A tryptophan sits on a beta strand of the ribosomal silencing factor RsfS from Planctomycetaceae, offering a broad aromatic face to anything that docks there. The site around it mixes strands, loops and helical residues, with both oily and charged side chains. Here a nanobody was varied against that site, one replacement at a time. All structures and binding effects below were predicted by computer, not measured at the bench.

Target: MTNATQTRVSKTDGQVTAIRSEAVVQRALENACRIANVCDEYRGLDTVVLDLTQVTPLFDYFVVTTGKSRRQLHAIADHSDDAMRDVGSQRRSTSGYETEWVCQDYGDVVLHVFSPDARNLYDLENLWADAPRVDWQAAVNNA

Starting nanobody: QVQLVESGGGLVQPGRSLRLSCAASGYTISSSILAWYRQAPGKQRELVASIWIYDFTIYADSVKGRFTISRDNGKNTVYLQMNSLKPEDTAVYYCNVPPENYWGQGTQVTVSS

In silico complex, binder last:
Amino acid sequence: MTNATQTRVSKTDGQVTAIRSEAVVQRALENACRIANVCDEYRGLDTVVLDLTQVTPLFDYFVVTTGKSRRQLHAIADHSDDAMRDVGSQRRSTSGYETEWVCQDYGDVVLHVFSPDARNLYDLENLWADAPRVDWQAAVNNA
Amino acid sequence: QVQLVESGGGLVQPGRSLRLSCAASGYTISSSILAWYRQAPGKQRELVASIWIYDFTIYADSVKGRFTISRDNGKNTVYLQMNSLKPEDTAVYYCNVPPENYWGQGTQVTVSS
Repeated sequence: MTNATQTRVSKTDGQVTAIRSEAVVQRALENACRIANVCDEYRGLDTVVLDLTQVTPLFDYFVVTTGKSRRQLHAIADHSDDAMRDVGSQRRSTSGYETEWVCQDYGDVVLHVFSPDARNLYDLENLWADAPRVDWQAAVNNA
Repeated sequence: QVQLVESGGGLVQPGRSLRLSCAASGYTISSSILAWYRQAPGKQRELVASIWIYDFTIYADSVKGRFTISRDNGKNTVYLQMNSLKPEDTAVYYCNVPPENYWGQGTQVTVSS
């Protein structure tokens, strides 16, 4: 496989957008599932993976999970970062690390770790209701 | 210190328009997620609109097609243009910077004949 041969045109909101290769999208999916598995390992609740690749050119995948304490929010974020670093994916930014919504951007994947109250307030899943959900447990189990 | 100051609320008749402003100080909004929330008496605070990086916008179903969120980075200000106002739009409107969790004090919008 060569990276130069897998190009798709994607249209969102009526604009022609940059094309993601199938290899890039597959790696992003693998990384999203990797982070979701970390969320589960650190007892994150209601972990979902949102597929944004067909919804917007700005993001590929969101991983959303819930922690019951600040220590758990940090553990999920920190260990997700460890797992991503292990596969060569560098964190671009972290926002809200000291709040009830930790947002950790890797470019291909954005991790959102919420307290229960913040998850209900910001309701990211409803905002992105048109994004398909990934069966990340099946993907992790088959790897 | 971060301050978000909402303005532009008031009393208007149904079908009319208002534009809300939220001026930020101590925080640069150009690459931020920004949101408008509202809270009617006795109800929970609910999302109205948000604007993401590169001006990607999201709206609550109840306001789609009537409200427009925008930002002016030069003025460090976010706006909510509210057209075709209805009595059910009556609420205190709040500016918010998630995930940093900065909130303004709110501006009252009342829609009644």

Residues are numbered sequentially along each chain, not by an antibody scheme. Each variant was built on the best design so far, called the baseline, and compared with it.

## Variant 1: I53M

The nanobody's Ile53, in CDR2, became methionine. The starting design could not be placed reliably on the target, so the isoleucine's contacts were unknown. With I53M, predicted binding came out far stronger, and this became the baseline.

Met53 lay against the target's Phe59 and Val110. Its long, unbranched side chain may have reached this hydrophobic patch more easily.

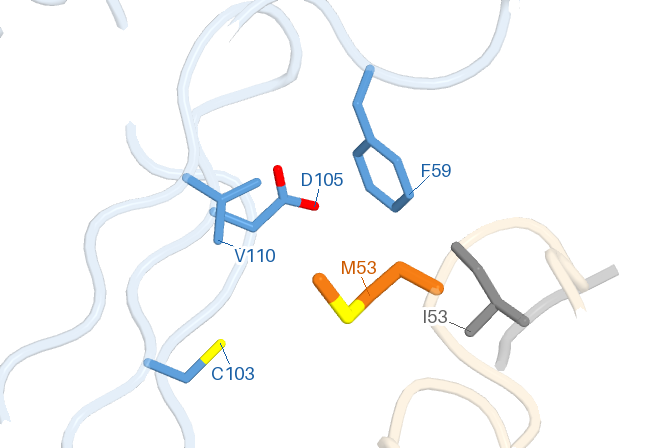
I53M near target Phe59, Cys103, Asp105 and Val110, with the old side chain gray, the new one orange and target residues blue. Only one of the repeated predictions is pictured each time, with dashes for its possible hydrogen bonds; the text follows the consensus of the predictions, so the two can differ.

## Variant 2: P98V

Valine replaced Pro98 in CDR3, which touched the target's Trp101 and Tyr122 and hydrogen-bonded to that tyrosine through its backbone. Had P98V been adopted, the target would have been held more weakly, according to the prediction.

Val98 kept only Trp101. Elsewhere, binder Pro99 gained contact with target Gly96, while binder Tyr54 and Ile58 stopped packing against target Asp105 and Trp128, respectively. Proline's ring probably held the backbone in position for the hydrogen bond.

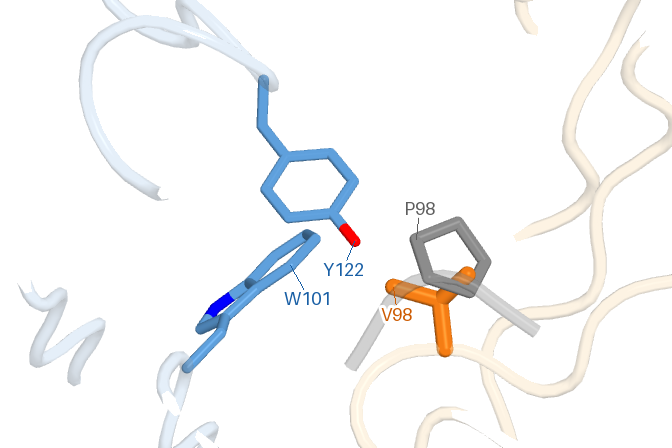
P98V beside target Trp101 and Tyr122.

## Variant 3: I33V

Ile33 in CDR1, which leaned on the target's Trp101, was shortened to valine. Swapped into the baseline, I33V impaired modelled binding and was dropped.

Val33 made no lasting contact with the target. Valine is just one carbon smaller, but that carbon apparently supplied the reach to the tryptophan.

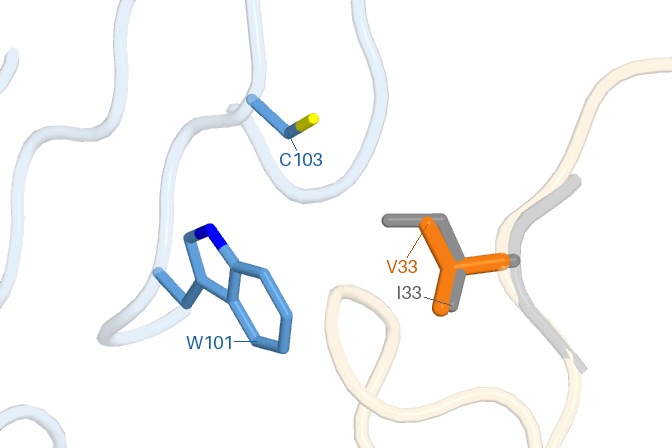
I33V with target Trp101 and Cys103.

## Variant 4: Y54R

Arginine replaced Tyr54 in CDR2. The tyrosine had rested against the target's Leu58, Phe59 and Asp105, with hydrogen bonds to Arg92 and Asp105. Predicted binding after Y54R improved, and the replacement was kept.

Arg54 still touched target Leu58 and Phe59, and it added a hydrogen bond to the Leu58 backbone and a salt bridge with Asp105. These likely outweighed the cost of sitting near the target's positively charged Arg92.

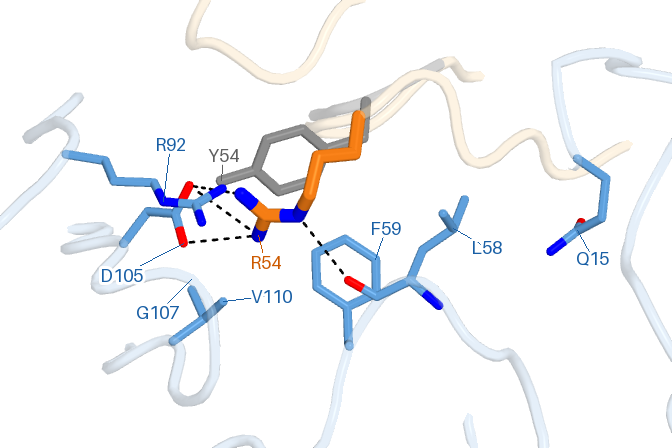
Y54R among target Leu58, Phe59, Arg92 and Asp105.

## Variant 5: I58L

The nanobody's Ile58, in CDR2, touched target Leu127 and Trp128 and was exchanged for its isomer leucine. With I58L, computed binding came out about equal to the baseline, so isoleucine stayed.

The new leucine touched Leu127 but not Trp128, suggesting that this particular contact with the tryptophan contributed little.

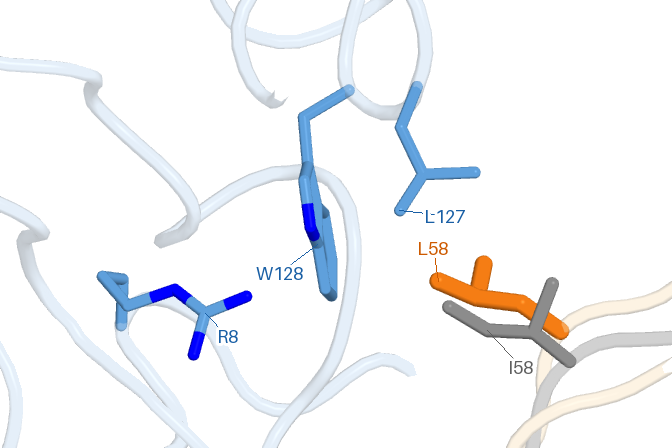
I58L near target Arg8, Leu127 and Trp128.

## Variant 6: P99M

Methionine took the place of Pro99 in CDR3, which sat against the target's Ser95 and Trp101 and made a backbone hydrogen bond to Thr99. Had P99M been kept, the expected hold on the target would have been far weaker.

Met99 preserved those contacts and added target Cys103, but the nanobody shifted. Its Met53 lost target Asp105 and Val110, and its Glu100 lost a hydrogen bond to the target's Gly96 backbone. Giving up the compact, rigid ring seems to have disturbed the wider fit.

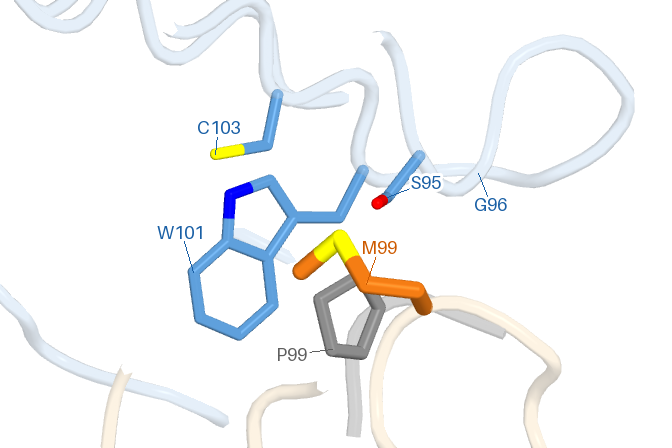
P99M beside target Ser95, Gly96, Trp101 and Cys103.

## Variant 7: R54K

Lysine replaced the binder's Arg54, which paired with target Asp105, touched Leu58 and Phe59, and bonded to the Leu58 backbone. Introduced into the baseline, R54K severely impaired predicted binding and was discarded.

Lys54 hydrogen-bonded to the backbones of target Leu58 and Gly107, but it lost the salt bridge and Phe59 while remaining near Arg92. Positive charge alone was apparently insufficient. Arginine's flat, forked tip may be better at engaging several partners at once.

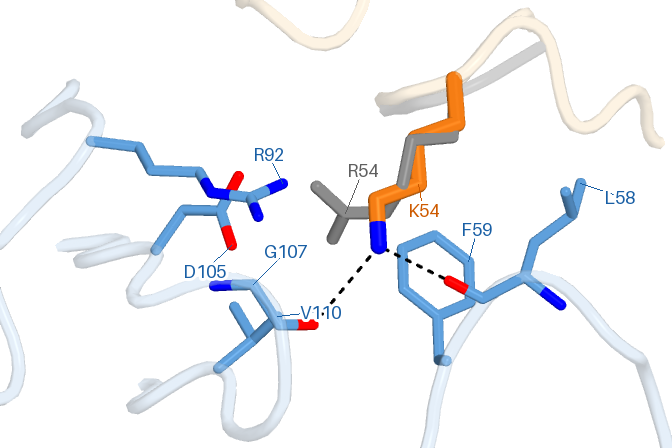
R54K among target Leu58, Phe59, Arg92, Asp105 and Gly107.

## Variant 8: F56Q

Phe56 in CDR2, which lay against the target's Thr56, Leu58, Phe59 and Trp128, became glutamine. Modelled binding after F56Q improved, giving a new baseline.

The nanobody settled into a shifted position, with Gln56 hydrogen-bonding to target Thr56 and still touching the other three residues. An amide can satisfy a hydroxyl group in a way that a phenyl ring cannot, which may explain the gain, though the shift could also have contributed.

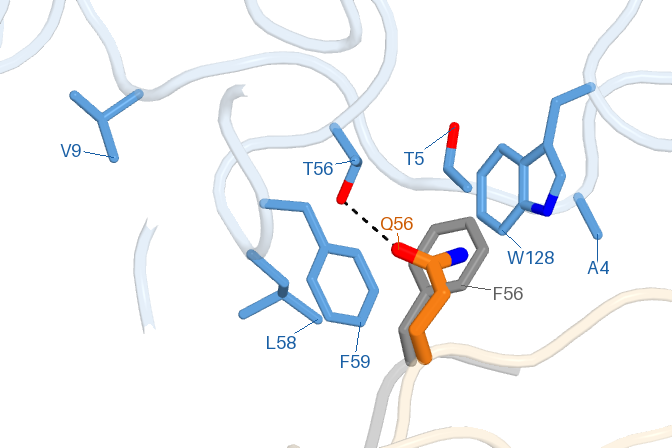
F56Q with target Thr56, Leu58, Phe59 and Trp128.

## Variant 9: M53L

The binder's Met53, at this stage touching target Phe59, Asp105 and Val110, was changed to leucine. With M53L, predicted binding came out far weaker, and methionine was retained.

Leu53 met the same residues, and binder Trp52 even gained a contact with target Leu127. The contacts did not explain the loss, although a branched side chain might fit this spot less comfortably.

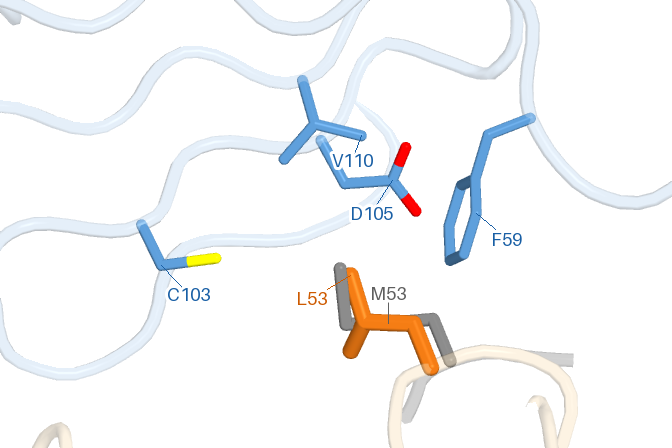
M53L near target Phe59, Cys103, Asp105 and Val110.

## Variant 10: I58L

Leucine was tried again at binder position 58, now on the baseline carrying Gln56. The isoleucine still touched target Leu127 and Trp128. Had I58L been adopted, the target would have been held about equally tightly in the model, and the baseline stood.

This time leucine kept both contacts. The position seemed indifferent to where the side chain branched.

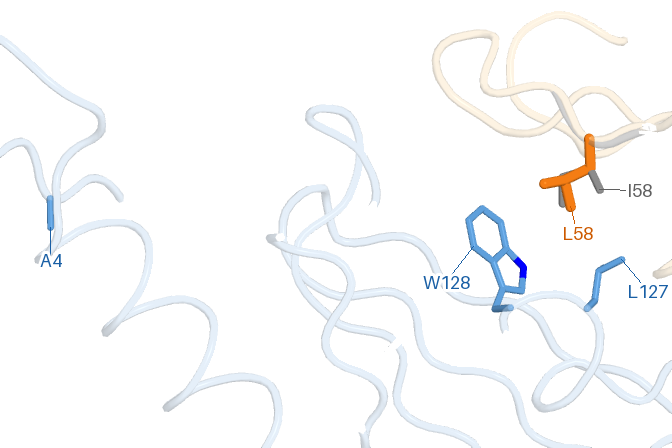
I58L beside target Ala4, Leu127 and Trp128.

## Variant 11: P99G

Glycine replaced the binder's Pro99, which now rested on target Ser95, Trp101 and Cys103 while its backbone bonded to Thr99. Swapped into the baseline, P99G greatly weakened computed binding and was not kept.

Gly99 retained only the hydrogen bond. Binder Met53 also lost target Asp105, and binder Glu100 lost target Ser95. With both a larger and a smaller residue faring badly, proline probably mattered for loop shape as well as packing.

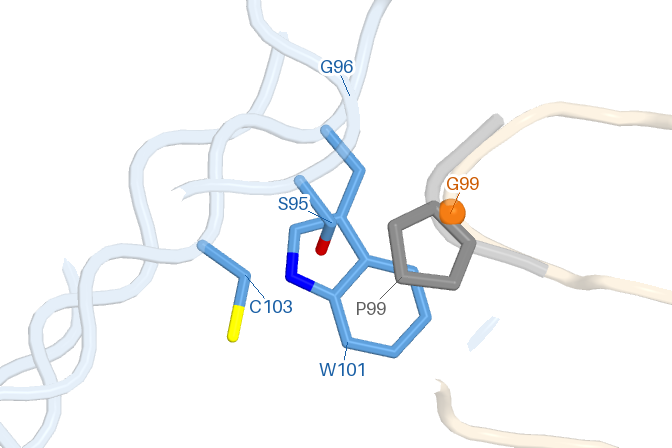
P99G with target Ser95, Gly96, Trp101 and Cys103.

## Variant 12: Y27F

Tyr27 in CDR1, which only grazed the target's Ser95, lost its hydroxyl to become phenylalanine. Predicted binding after Y27F was essentially unchanged, and tyrosine stayed.

Phe27 had no persistent contact with the target. At the fringe of the interface, there was presumably little to lose.

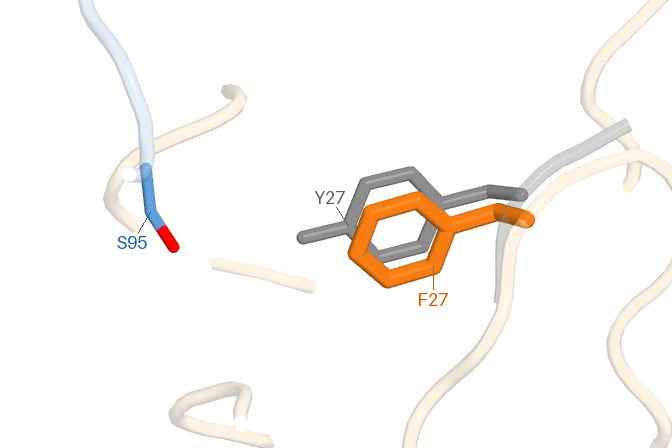
Y27F near target Ser95.

## Variant 13: P98V

Valine was revisited at binder position 98, with Arg54 and Gln56 now in place. Pro98 still touched target Trp101 and Tyr122 and bonded to the latter through its backbone. With P98V, modelled binding came out weaker, so proline remained.

Val98 touched both aromatic rings this time, yet the hydrogen bond again disappeared. Binder Pro99 gained target Gly96 but lost its own bond to Thr99. Both valine variants thus pointed to backbone geometry as proline's likely contribution.

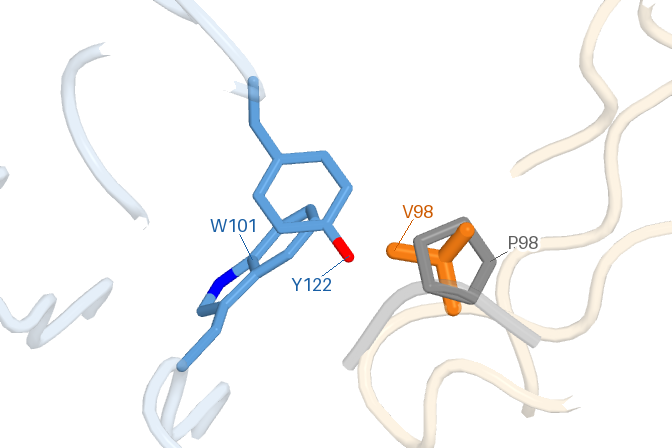
P98V with target Trp101 and Tyr122.

## Variant 14: R54N

The binder's Arg54, salt-bridged to target Asp105 and in contact with Leu58 and Phe59, became asparagine. Had R54N been accepted, the predicted grip on the target would have been far weaker.

No reliable binding position emerged, so there were no new contacts to inspect. A short, neutral side chain cannot form the salt bridge, and it probably lacked the reach of either arginine or tyrosine.

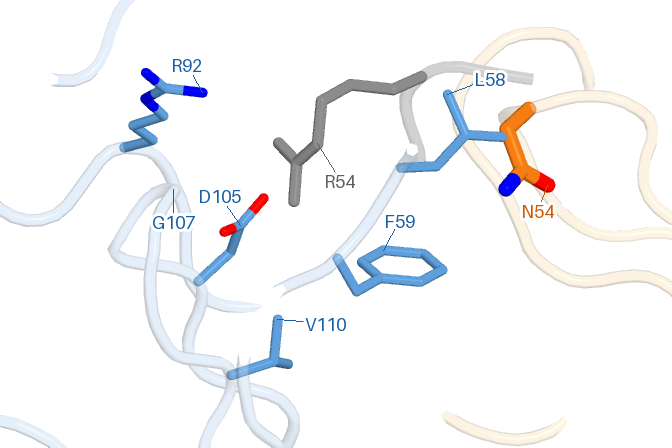
R54N with target Leu58, Phe59, Arg92 and Asp105.

## Variant 15: I33A

Alanine replaced the binder's Ile33, which still leaned on target Trp101. Placed in the baseline, I33A sharply reduced predicted binding and was set aside.

Ala33 had no stable contact with the target, and binder Trp52 lost touch with target Trp128. As with valine, the side chain appeared too short to reach Trp101.

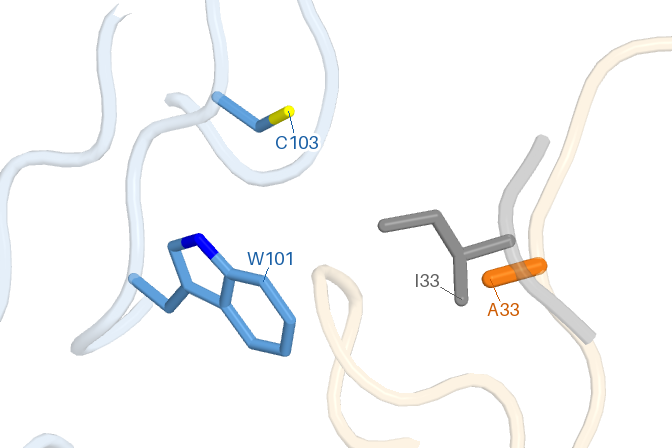
I33A near target Trp101 and Cys103.

## The final design and its interface

The best design carried I53M/Y54R/F56Q, all in CDR2. It was predicted to bind far better than the starting nanobody, with a confidently modelled interface.

Final nanobody: QVQLVESGGGLVQPGRSLRLSCAASGYTISSSILAWYRQAPGKQRELVASIWMRDQTIYADSVKGRFTISRDNGKNTVYLQMNSLKPEDTAVYYCNVPPENYWGQGTQVTVSS

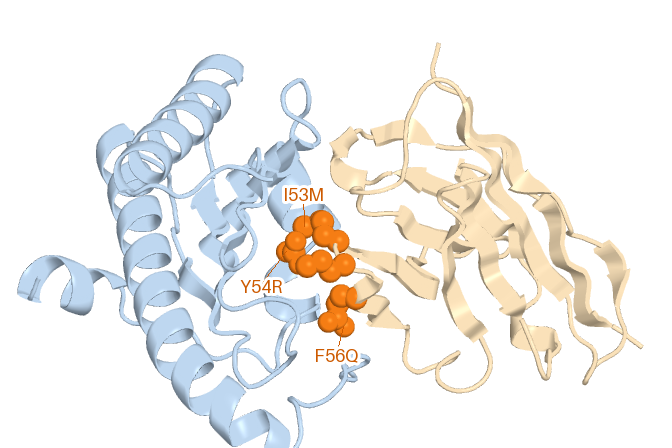
The whole final complex, with the target pale blue, the nanobody pale orange and the I53M/Y54R/F56Q side chains as orange spheres.

In CDR2, the predictions favored flexible methionine at 53 against the target's Phe59 and Val110, arginine at 54 to reach both Asp105 and the Leu58 backbone, and glutamine at 56 to bond with Thr56. Binder position 58 accepted either isoleucine or leucine. The binder's Trp52 nestled among target Phe59, Phe62, Trp101, His112, Leu124 and Trp128, which suggested a place for a large aromatic residue, although it was never varied.

Around the target's Trp101, the predictions favored a hydrophobic side chain with isoleucine's reach at binder position 33, and prolines at 98 and 99 that combined packing with backbone hydrogen bonds. The binder's Glu100, also unvaried, added a bond to the target's Gly96 backbone.

The replacements to avoid, by these predictions, were shortening position 33, branching position 53, giving up either proline, and putting lysine or asparagine at 54. At these positions, shape and reach appeared to matter as much as charge or hydrophobicity.